Client: The target is 5-hydroxyisourate hydrolase from the Terrabacteria group: MTISTHVLDSTTGRPAAGVGVKLEAGGAVVAAQTDGDGRIAALPTPGEGVYRLVFDLDGRSGFYPEVVITFRVSDPAAHYHVPLLLSPFAYSTYRGS

The starting binder is a nanobody, numbered sequentially along its chain: ELQLVESGGGLVQAGGSLTVSCAASGDTISNYKLGWSRQAPGKERELVAEILIDGTTNYADTVKGRFTISRDNAKNTLYLQMNSLKPEDTAMYYCAAFKFDSDGIYSHWGQGTQVTVSG

Here is the predicted structure of the unmutated complex.
């Protein structure tokens, strides 16, 4: 199935468009950018394992040049929504659906 | 749907204090990440203070030690206590709430309340 994300800037409430995101698993890397709504709808999950979402925030965040969210895919047939709410000195993430 | 209305803005002398409030209706604020942002004329909007769902607070460096964010879940109200005000604090102050929903993060904003610091 797939991994999706949604990036929102808490300072303005606006989606963070054009954010480079890499998905890393088992030595493989897939790259994409967030769209105009701050979303990536689908990144592949070919198997079980530990995945890393790497958000490139250089030029957008002064404190966080990069955010890495590491999570476990136990059911590769499931969908994993992993959004990021970005503040200047904090961020939040959770598993949606 | 969550609705937010700011109040308490006004004209205050430099060195003075002011509390702005954000009254919420339509949902409880305890389930939201909350914050205050401000925008001065000709400047970009700036996050001033935030309070996370677990109660952790963060502040912009420009206000740290002078401003205090707090919430009262029983009154469904967010506050910003502003002390030792400076002319540079003059701005429209906006209350914001962020809901972590299954399909995304959704923001709710008030219309703002003007704070003007003279002197």
């Amino acid at each position: 199935m797939t991994i999706s994300t949604h990036v929102l800037d808490s300072t303005t409430g606006r989606p963070a468009a054009g954010v480079g995101v890499k998905l890393e698993a088992g030595g493989a890397v897939v790259a994409a950018q967030t769209d105009g709504d701050g979303r990536i709808a689908a990144l592949p999950t070919p198997g079980e394992g530990v995945y890393r979402l790497v958000f490139d925030l250089d030029g957008r965040s002064g404190f966080y040049p990069e955010v890495v969210i590491t999570f476990r895919v136990s059911d590769p047939a499931a969908h994993y929504h992993v959004p990021l709410l970005l503040s200047p000195f904090a961020y939040s993430t959770y598993r949606g659906s | 749907e969550l609705q937010l209305v700011e109040s308490g803005g006004g004209l205050v002398q430099a060195g003075g204090s002011l509390t702005v409030s954000c009254a919420a209706s339509g949902d409880t604020i305890s389930n939201y990440k909350l914050g205050w942002s401000r925008q001065a004329p000709g400047k970009e909007r700036e996050l001033v203070a935030e309070i996370l769902i677990d109660g952790t607070t963060n502040y912009a460096d420009t206000v740290k030690g002078r401003f205090t964010i707090s919430r009262d879940n029983a009154k469904n109200t967010l506050y910003l206590q502003m002390n030792s005000l400076k002319p540079e604090d003059t701005a429209m102050y906006y209350c914001a709430a962020f809901k972590f929903d299954s399909d995304g993060i959704y923001s709710h904003w008030g219309q703002g309340t003007q704070v003007t610091v003279s002197g």

Consultant: Every structure and binding effect here is a computed prediction, and nothing is measured.

Client: Would F98L strengthen the binder's grip on the target?

Consultant: No, it greatly weakens the predicted grip. The binder's Phe98, in the CDR3 loop, rests against target Leu8, Ser10, Gly13 and Leu85. With leucine, no reliable binding pose emerges. Leucine is also hydrophobic, but probably cannot fill the space as the flat ring does.

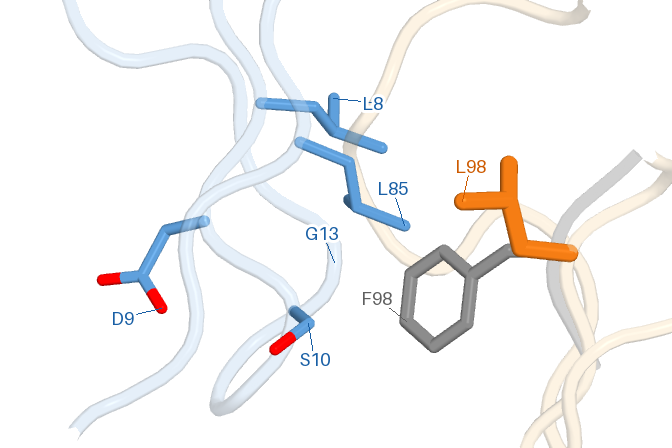
F98L overlaid on the parent's pose, with the old side chain gray, the new one orange, and target Leu8, Ser10, Gly13 and Leu85 blue. Here and below, any dashes link polar atoms that lie close in one sampled model; only those that persist from model to model count as bonds in the text.

Client: How does D103I change affinity?

Consultant: It sharply lowers predicted affinity. Asp103 in CDR3 hydrogen-bonds through its backbone to target Arg39, while the isoleucine design cannot be placed with confidence. A negative charge near that arginine may matter.

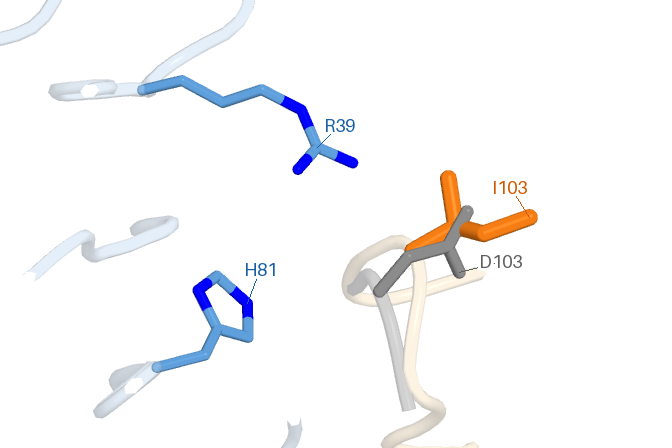
D103I overlaid on the parent's pose, near target Arg39 and His81.

Client: Does the D101L design bind more tightly than the parent?

Consultant: No, it is predicted to bind far less tightly. The backbone of CDR3's Asp101 hydrogen-bonds to target Tyr94, and leucine leaves the pose uncertain. This spot may prefer a polar side chain.

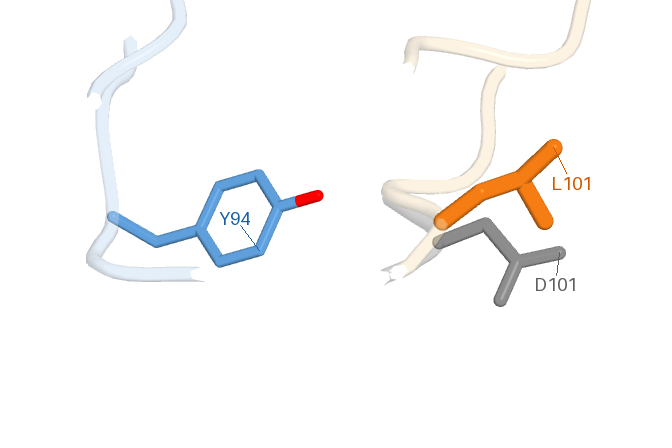
D101L beside target Tyr94.

Client: Is the F98Y version a better binder than the parent?

Consultant: No, it is modelled as a much poorer one. Tyrosine adds a hydroxyl to the ring that meets target Leu8 and Leu85, and the pose becomes unreliable. Presumably the extra polar group is hard to accommodate there.

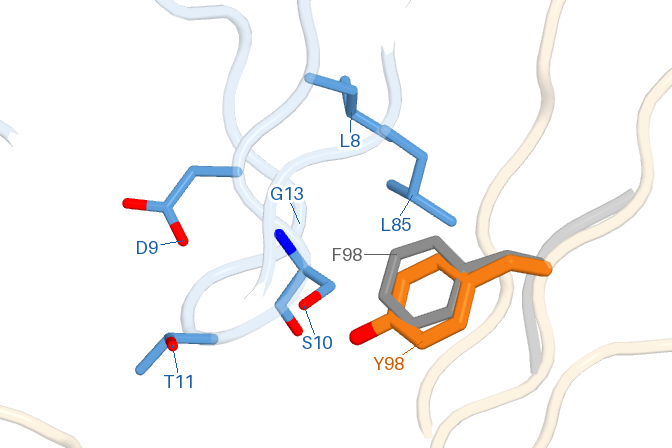
F98Y overlaid on the parent's pose, among target Leu8, Ser10, Thr11, Gly13 and Leu85.

Client: How would Y106W change the interaction?

Consultant: It is expected to weaken it. Tyr106 in CDR3 only grazes target Arg39, yet the bulkier tryptophan gives no dependable pose. So faint a contact does not explain the loss.

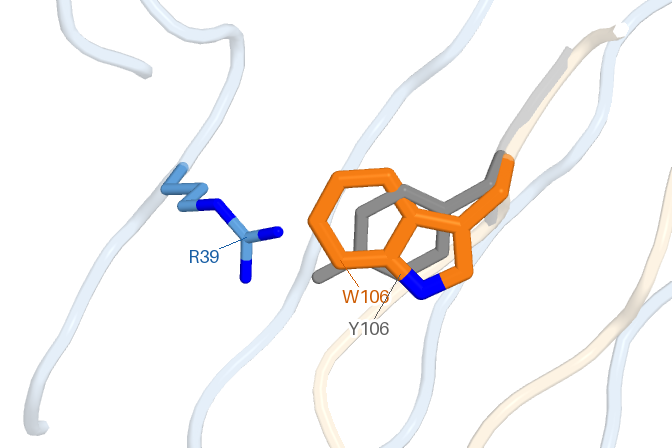
Y106W near target Arg39.

Client: Does K33I compromise binding?

Consultant: No, it is a large predicted improvement, and this design becomes the parent. Lys33 in CDR1 hydrogen-bonds to target Ser10 and Ser87 and leans on Leu85; isoleucine keeps only the Leu85 contact. Elsewhere, binder Leu47 and Glu50 gain packing against target Phe89, and binder Ile53 against Tyr94, while CDR3 loses backbone hydrogen bonds to target Tyr94 and Ser97. Holding a charge beside hydrophobic Leu85 may cost more than lysine's bonds repay.

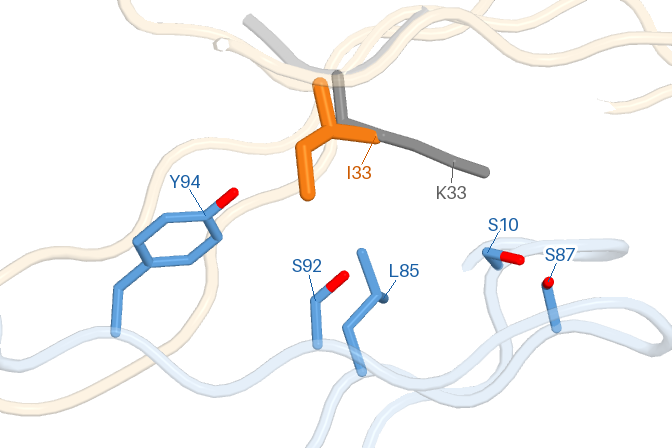
K33I with target Ser10, Leu85, Ser87, Ser92 and Tyr94.

Client: Would F98S strengthen this parent's grip?

Consultant: No, the computed grip is far weaker. Small, polar serine probably cannot replace the ring's packing against target Leu8, Ser10 and Leu85, and the binder has no convincing placement.

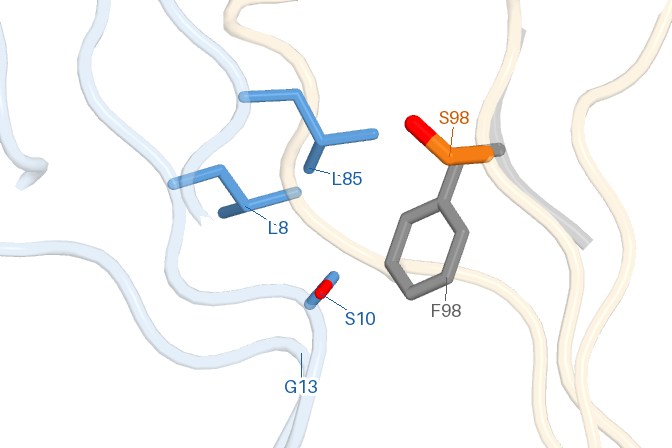
F98S overlaid on the parent's pose, with target Leu8, Ser10, Gly13 and Leu85.

Client: What does Y106A do to affinity?

Consultant: Predicted affinity falls steeply. Tyrosine's light touch on target Arg39 gives way to no stable target contact, which hardly accounts for the drop. The tyrosine might instead support the shape of CDR3 in a way neither alanine nor tryptophan can.

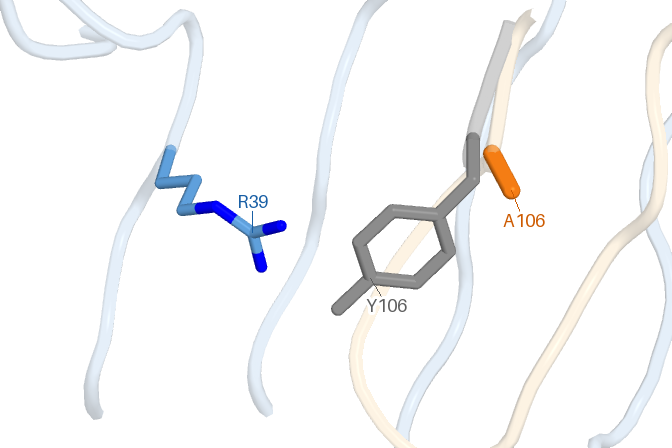
Y106A near target Arg39.

Client: Does the D101H design bind more tightly than the parent?

Consultant: No, about as tightly in the predictions, so the parent stays. Aspartate and histidine both just brush target His81, Gly96 and Ser97. That fits a position open to another polar residue, although leucine's poor result comes from a different parent.

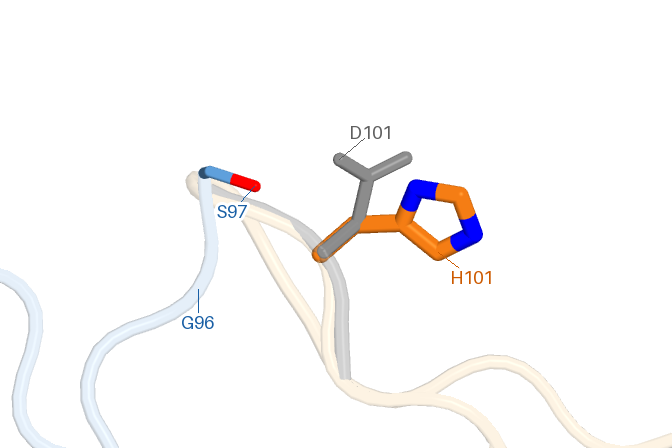
D101H beside target Gly96 and Ser97.

Client: With Ile33 in the binder, does F98L make a better design?

Consultant: No, predicted binding is again much poorer. Without the ring against target Leu8, Ser10 and Leu85, the pose is doubtful, so the need for phenylalanine seems to hold in both parents.

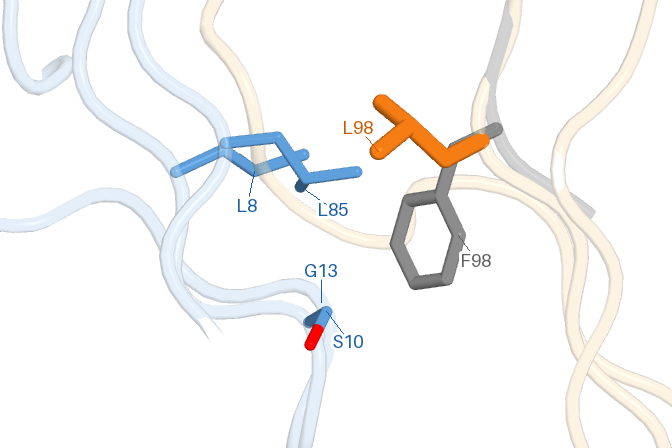
F98L overlaid on the parent's pose, beside target Leu8, Ser10, Gly13 and Leu85.

Client: How would T28I change the interaction?

Consultant: It is expected to change little, and the edit is not kept. Neither threonine nor isoleucine at this CDR1 position makes lasting contact with the target. Binder Leu47 loses its packing against target Pro88, at no evident cost.

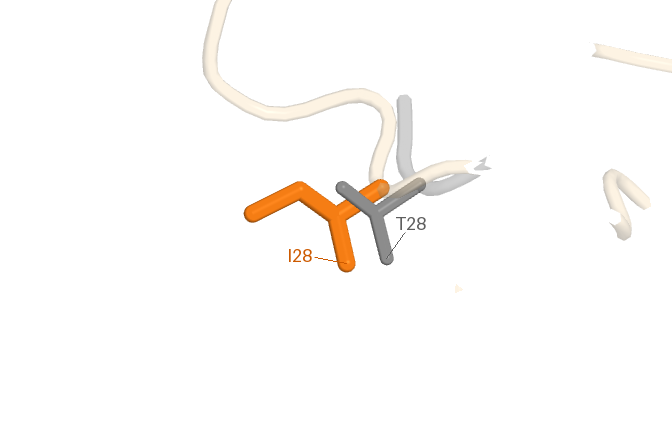
T28I, with no target residue close enough to draw.

Client: Does I33H compromise binding?

Consultant: Yes, severely, according to the prediction. Isoleucine sits against target Leu85, whereas histidine yields no trustworthy pose. Its rigid, polar ring may fit this space poorly.

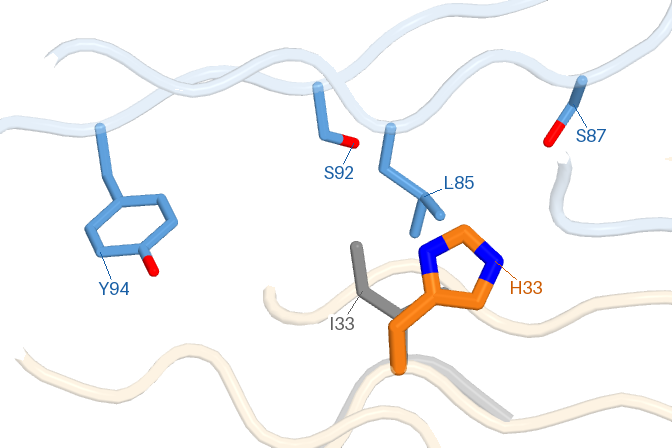
I33H with target Leu85, Ser87, Ser92 and Tyr94.

Client: Would E50Y strengthen the grip?

Consultant: No, the modelled grip weakens greatly. Glu50 in CDR2 hydrogen-bonds to target Ser87 and lies against Phe89; with tyrosine, the binder's placement is uncertain. The ring may be too bulky to preserve that arrangement.

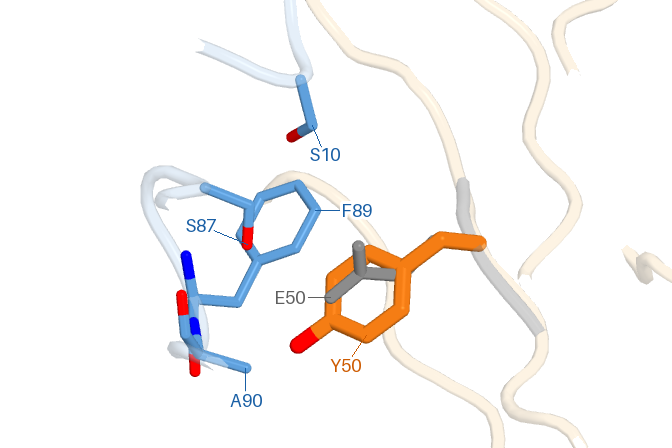
E50Y overlaid on the parent's pose, near target Ser10, Ser87, Phe89 and Ala90.

Client: How does F100Y change affinity?

Consultant: It lowers computed affinity a great deal. Phe100 in CDR3 nestles among target Pro83, Leu85, Ser92, Thr93 and Tyr94, and tyrosine leaves the pose unresolved. The added hydroxyl may crowd the site or be buried without a partner.

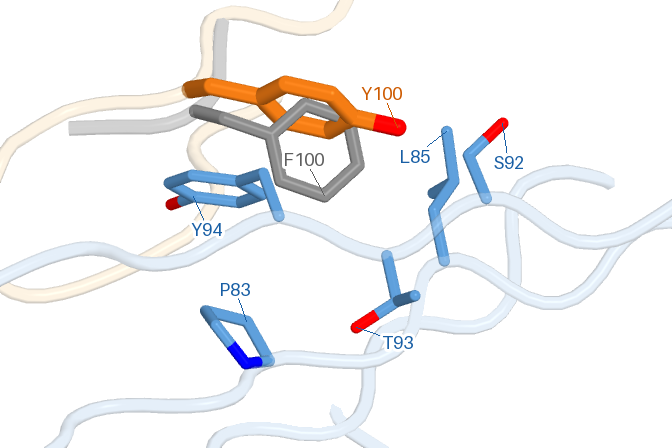
F100Y among target Pro83, Leu85, Ser92, Thr93 and Tyr94.

Client: Does the F100L design bind more tightly than the parent?

Consultant: No, it is predicted to bind far less tightly. Of phenylalanine's target partners, leucine keeps only Tyr94. Binder Ile53 also loses its contact with Tyr94, and binder Gly104 its backbone hydrogen bond to target His81. CDR3 regains backbone bonds to target Tyr94 and Ser97, but these apparently cannot replace the ring's broad packing.

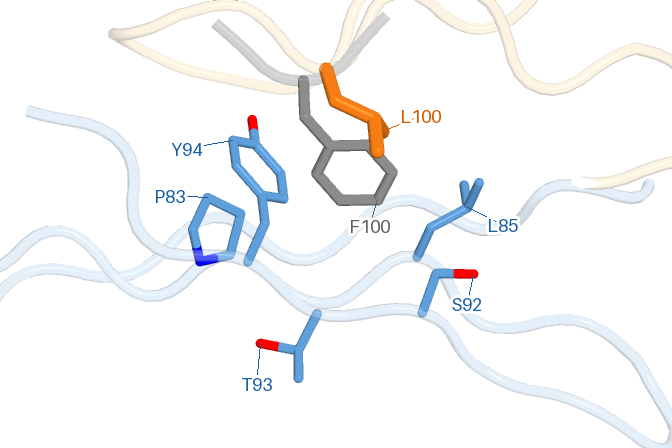
F100L among target Pro83, Leu85, Ser92, Thr93 and Tyr94.

Client: Is the F98Q version a better binder?

Consultant: No, it is modelled as far worse. A flexible, polar side chain replaces the ring against target Leu8, Ser10 and Leu85, and no credible pose results. An amide is probably a poor match for those leucines.

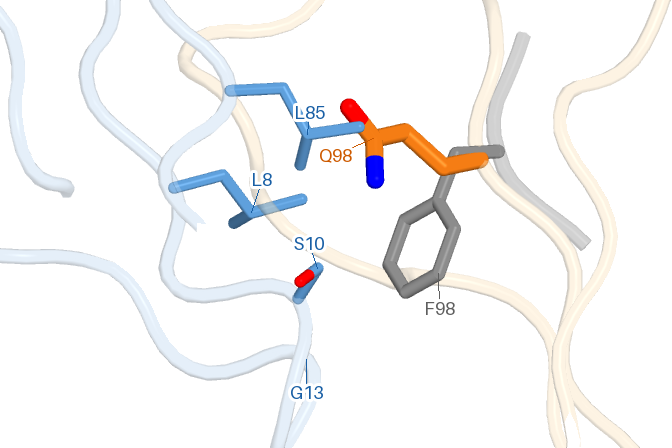
F98Q overlaid on the parent's pose, with target Leu8, Ser10, Gly13 and Leu85.

Client: How would D103Y change the interaction?

Consultant: It is expected to weaken it greatly. The backbone hydrogen bond to target Arg39 survives, but binder Leu47, Glu50 and Asn58 all lose their packing against target Phe89. Together with D103I, this suggests that the aspartate side chain itself matters, through charge or loop shape.

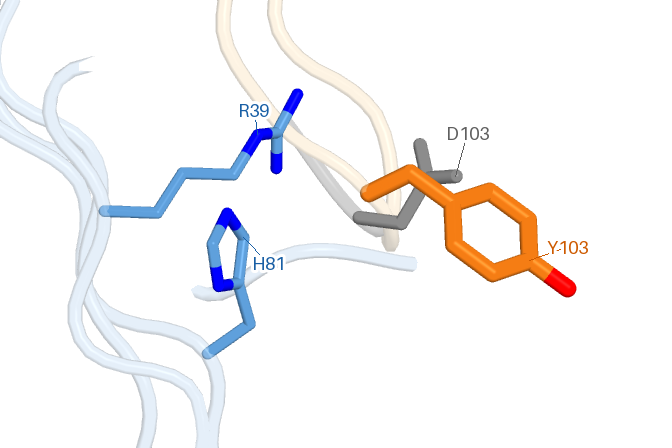
D103Y near target Arg39 and His81.

Client: Does I33Q compromise binding?

Consultant: No, predicted binding improves, and the edit is kept. Glutamine retains the packing against target Leu85 and adds a hydrogen bond to Ser92, while binder Ile105 gains packing against target His6. Uncharged and flexible, glutamine can plausibly reach a polar partner without lysine's charge or histidine's rigid ring.

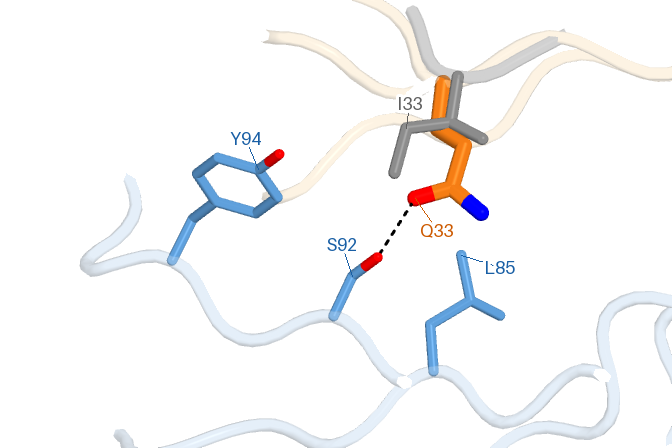
I33Q with target Leu85, Ser92 and Tyr94.

Client: Which design is best overall?

Consultant: The one with Gln33, which differs from the start only by K33Q and is predicted to bind far better, with a confidently modelled interface: ELQLVESGGGLVQAGGSLTVSCAASGDTISNYQLGWSRQAPGKERELVAEILIDGTTNYADTVKGRFTISRDNAKNTLYLQMNSLKPEDTAMYYCAAFKFDSDGIYSHWGQGTQVTVSG

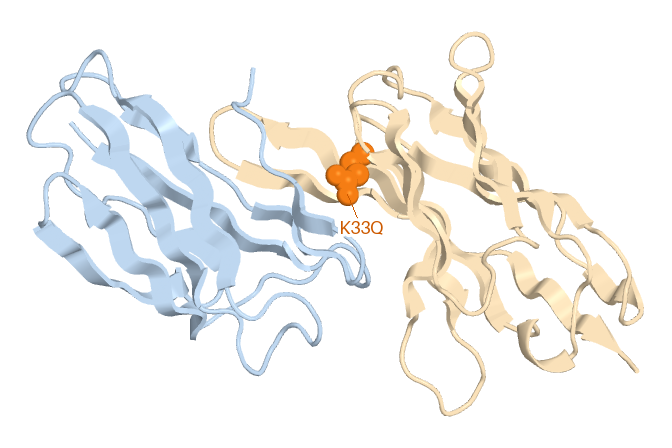
The whole final complex, with the target pale blue, the binder pale orange and the K33Q side chain as orange spheres.

Client: What does this target want from a binder?

Consultant: The predictions favor hydrophobic cover over the target's strands around Leu8 and Leu85, supplied by binder Phe98, Phe100 and Ile105. At binder positions 98 and 100, phenylalanine far outperforms every replacement tried, even leucine and tyrosine. At position 33, they favor an uncharged, non-aromatic side chain against target Leu85, best of all glutamine, which also bonds to Ser92.

They also favor keeping binder Glu50 against target Ser87 and Phe89, binder Asp103 near target Arg39, and binder Tyr106 despite its minimal contact. The binder's framework Leu47 and Trp109 cover target loops around Phe89 and Thr11, though, like Ile105, they are untested by edits. T28I and D101H offer no predicted gain. The edits to avoid are those that shrink either phenylalanine or add a hydroxyl to it, put lysine or histidine at 33, or trade the acidic residues at 50, 101 and 103 for bulky, largely hydrophobic ones.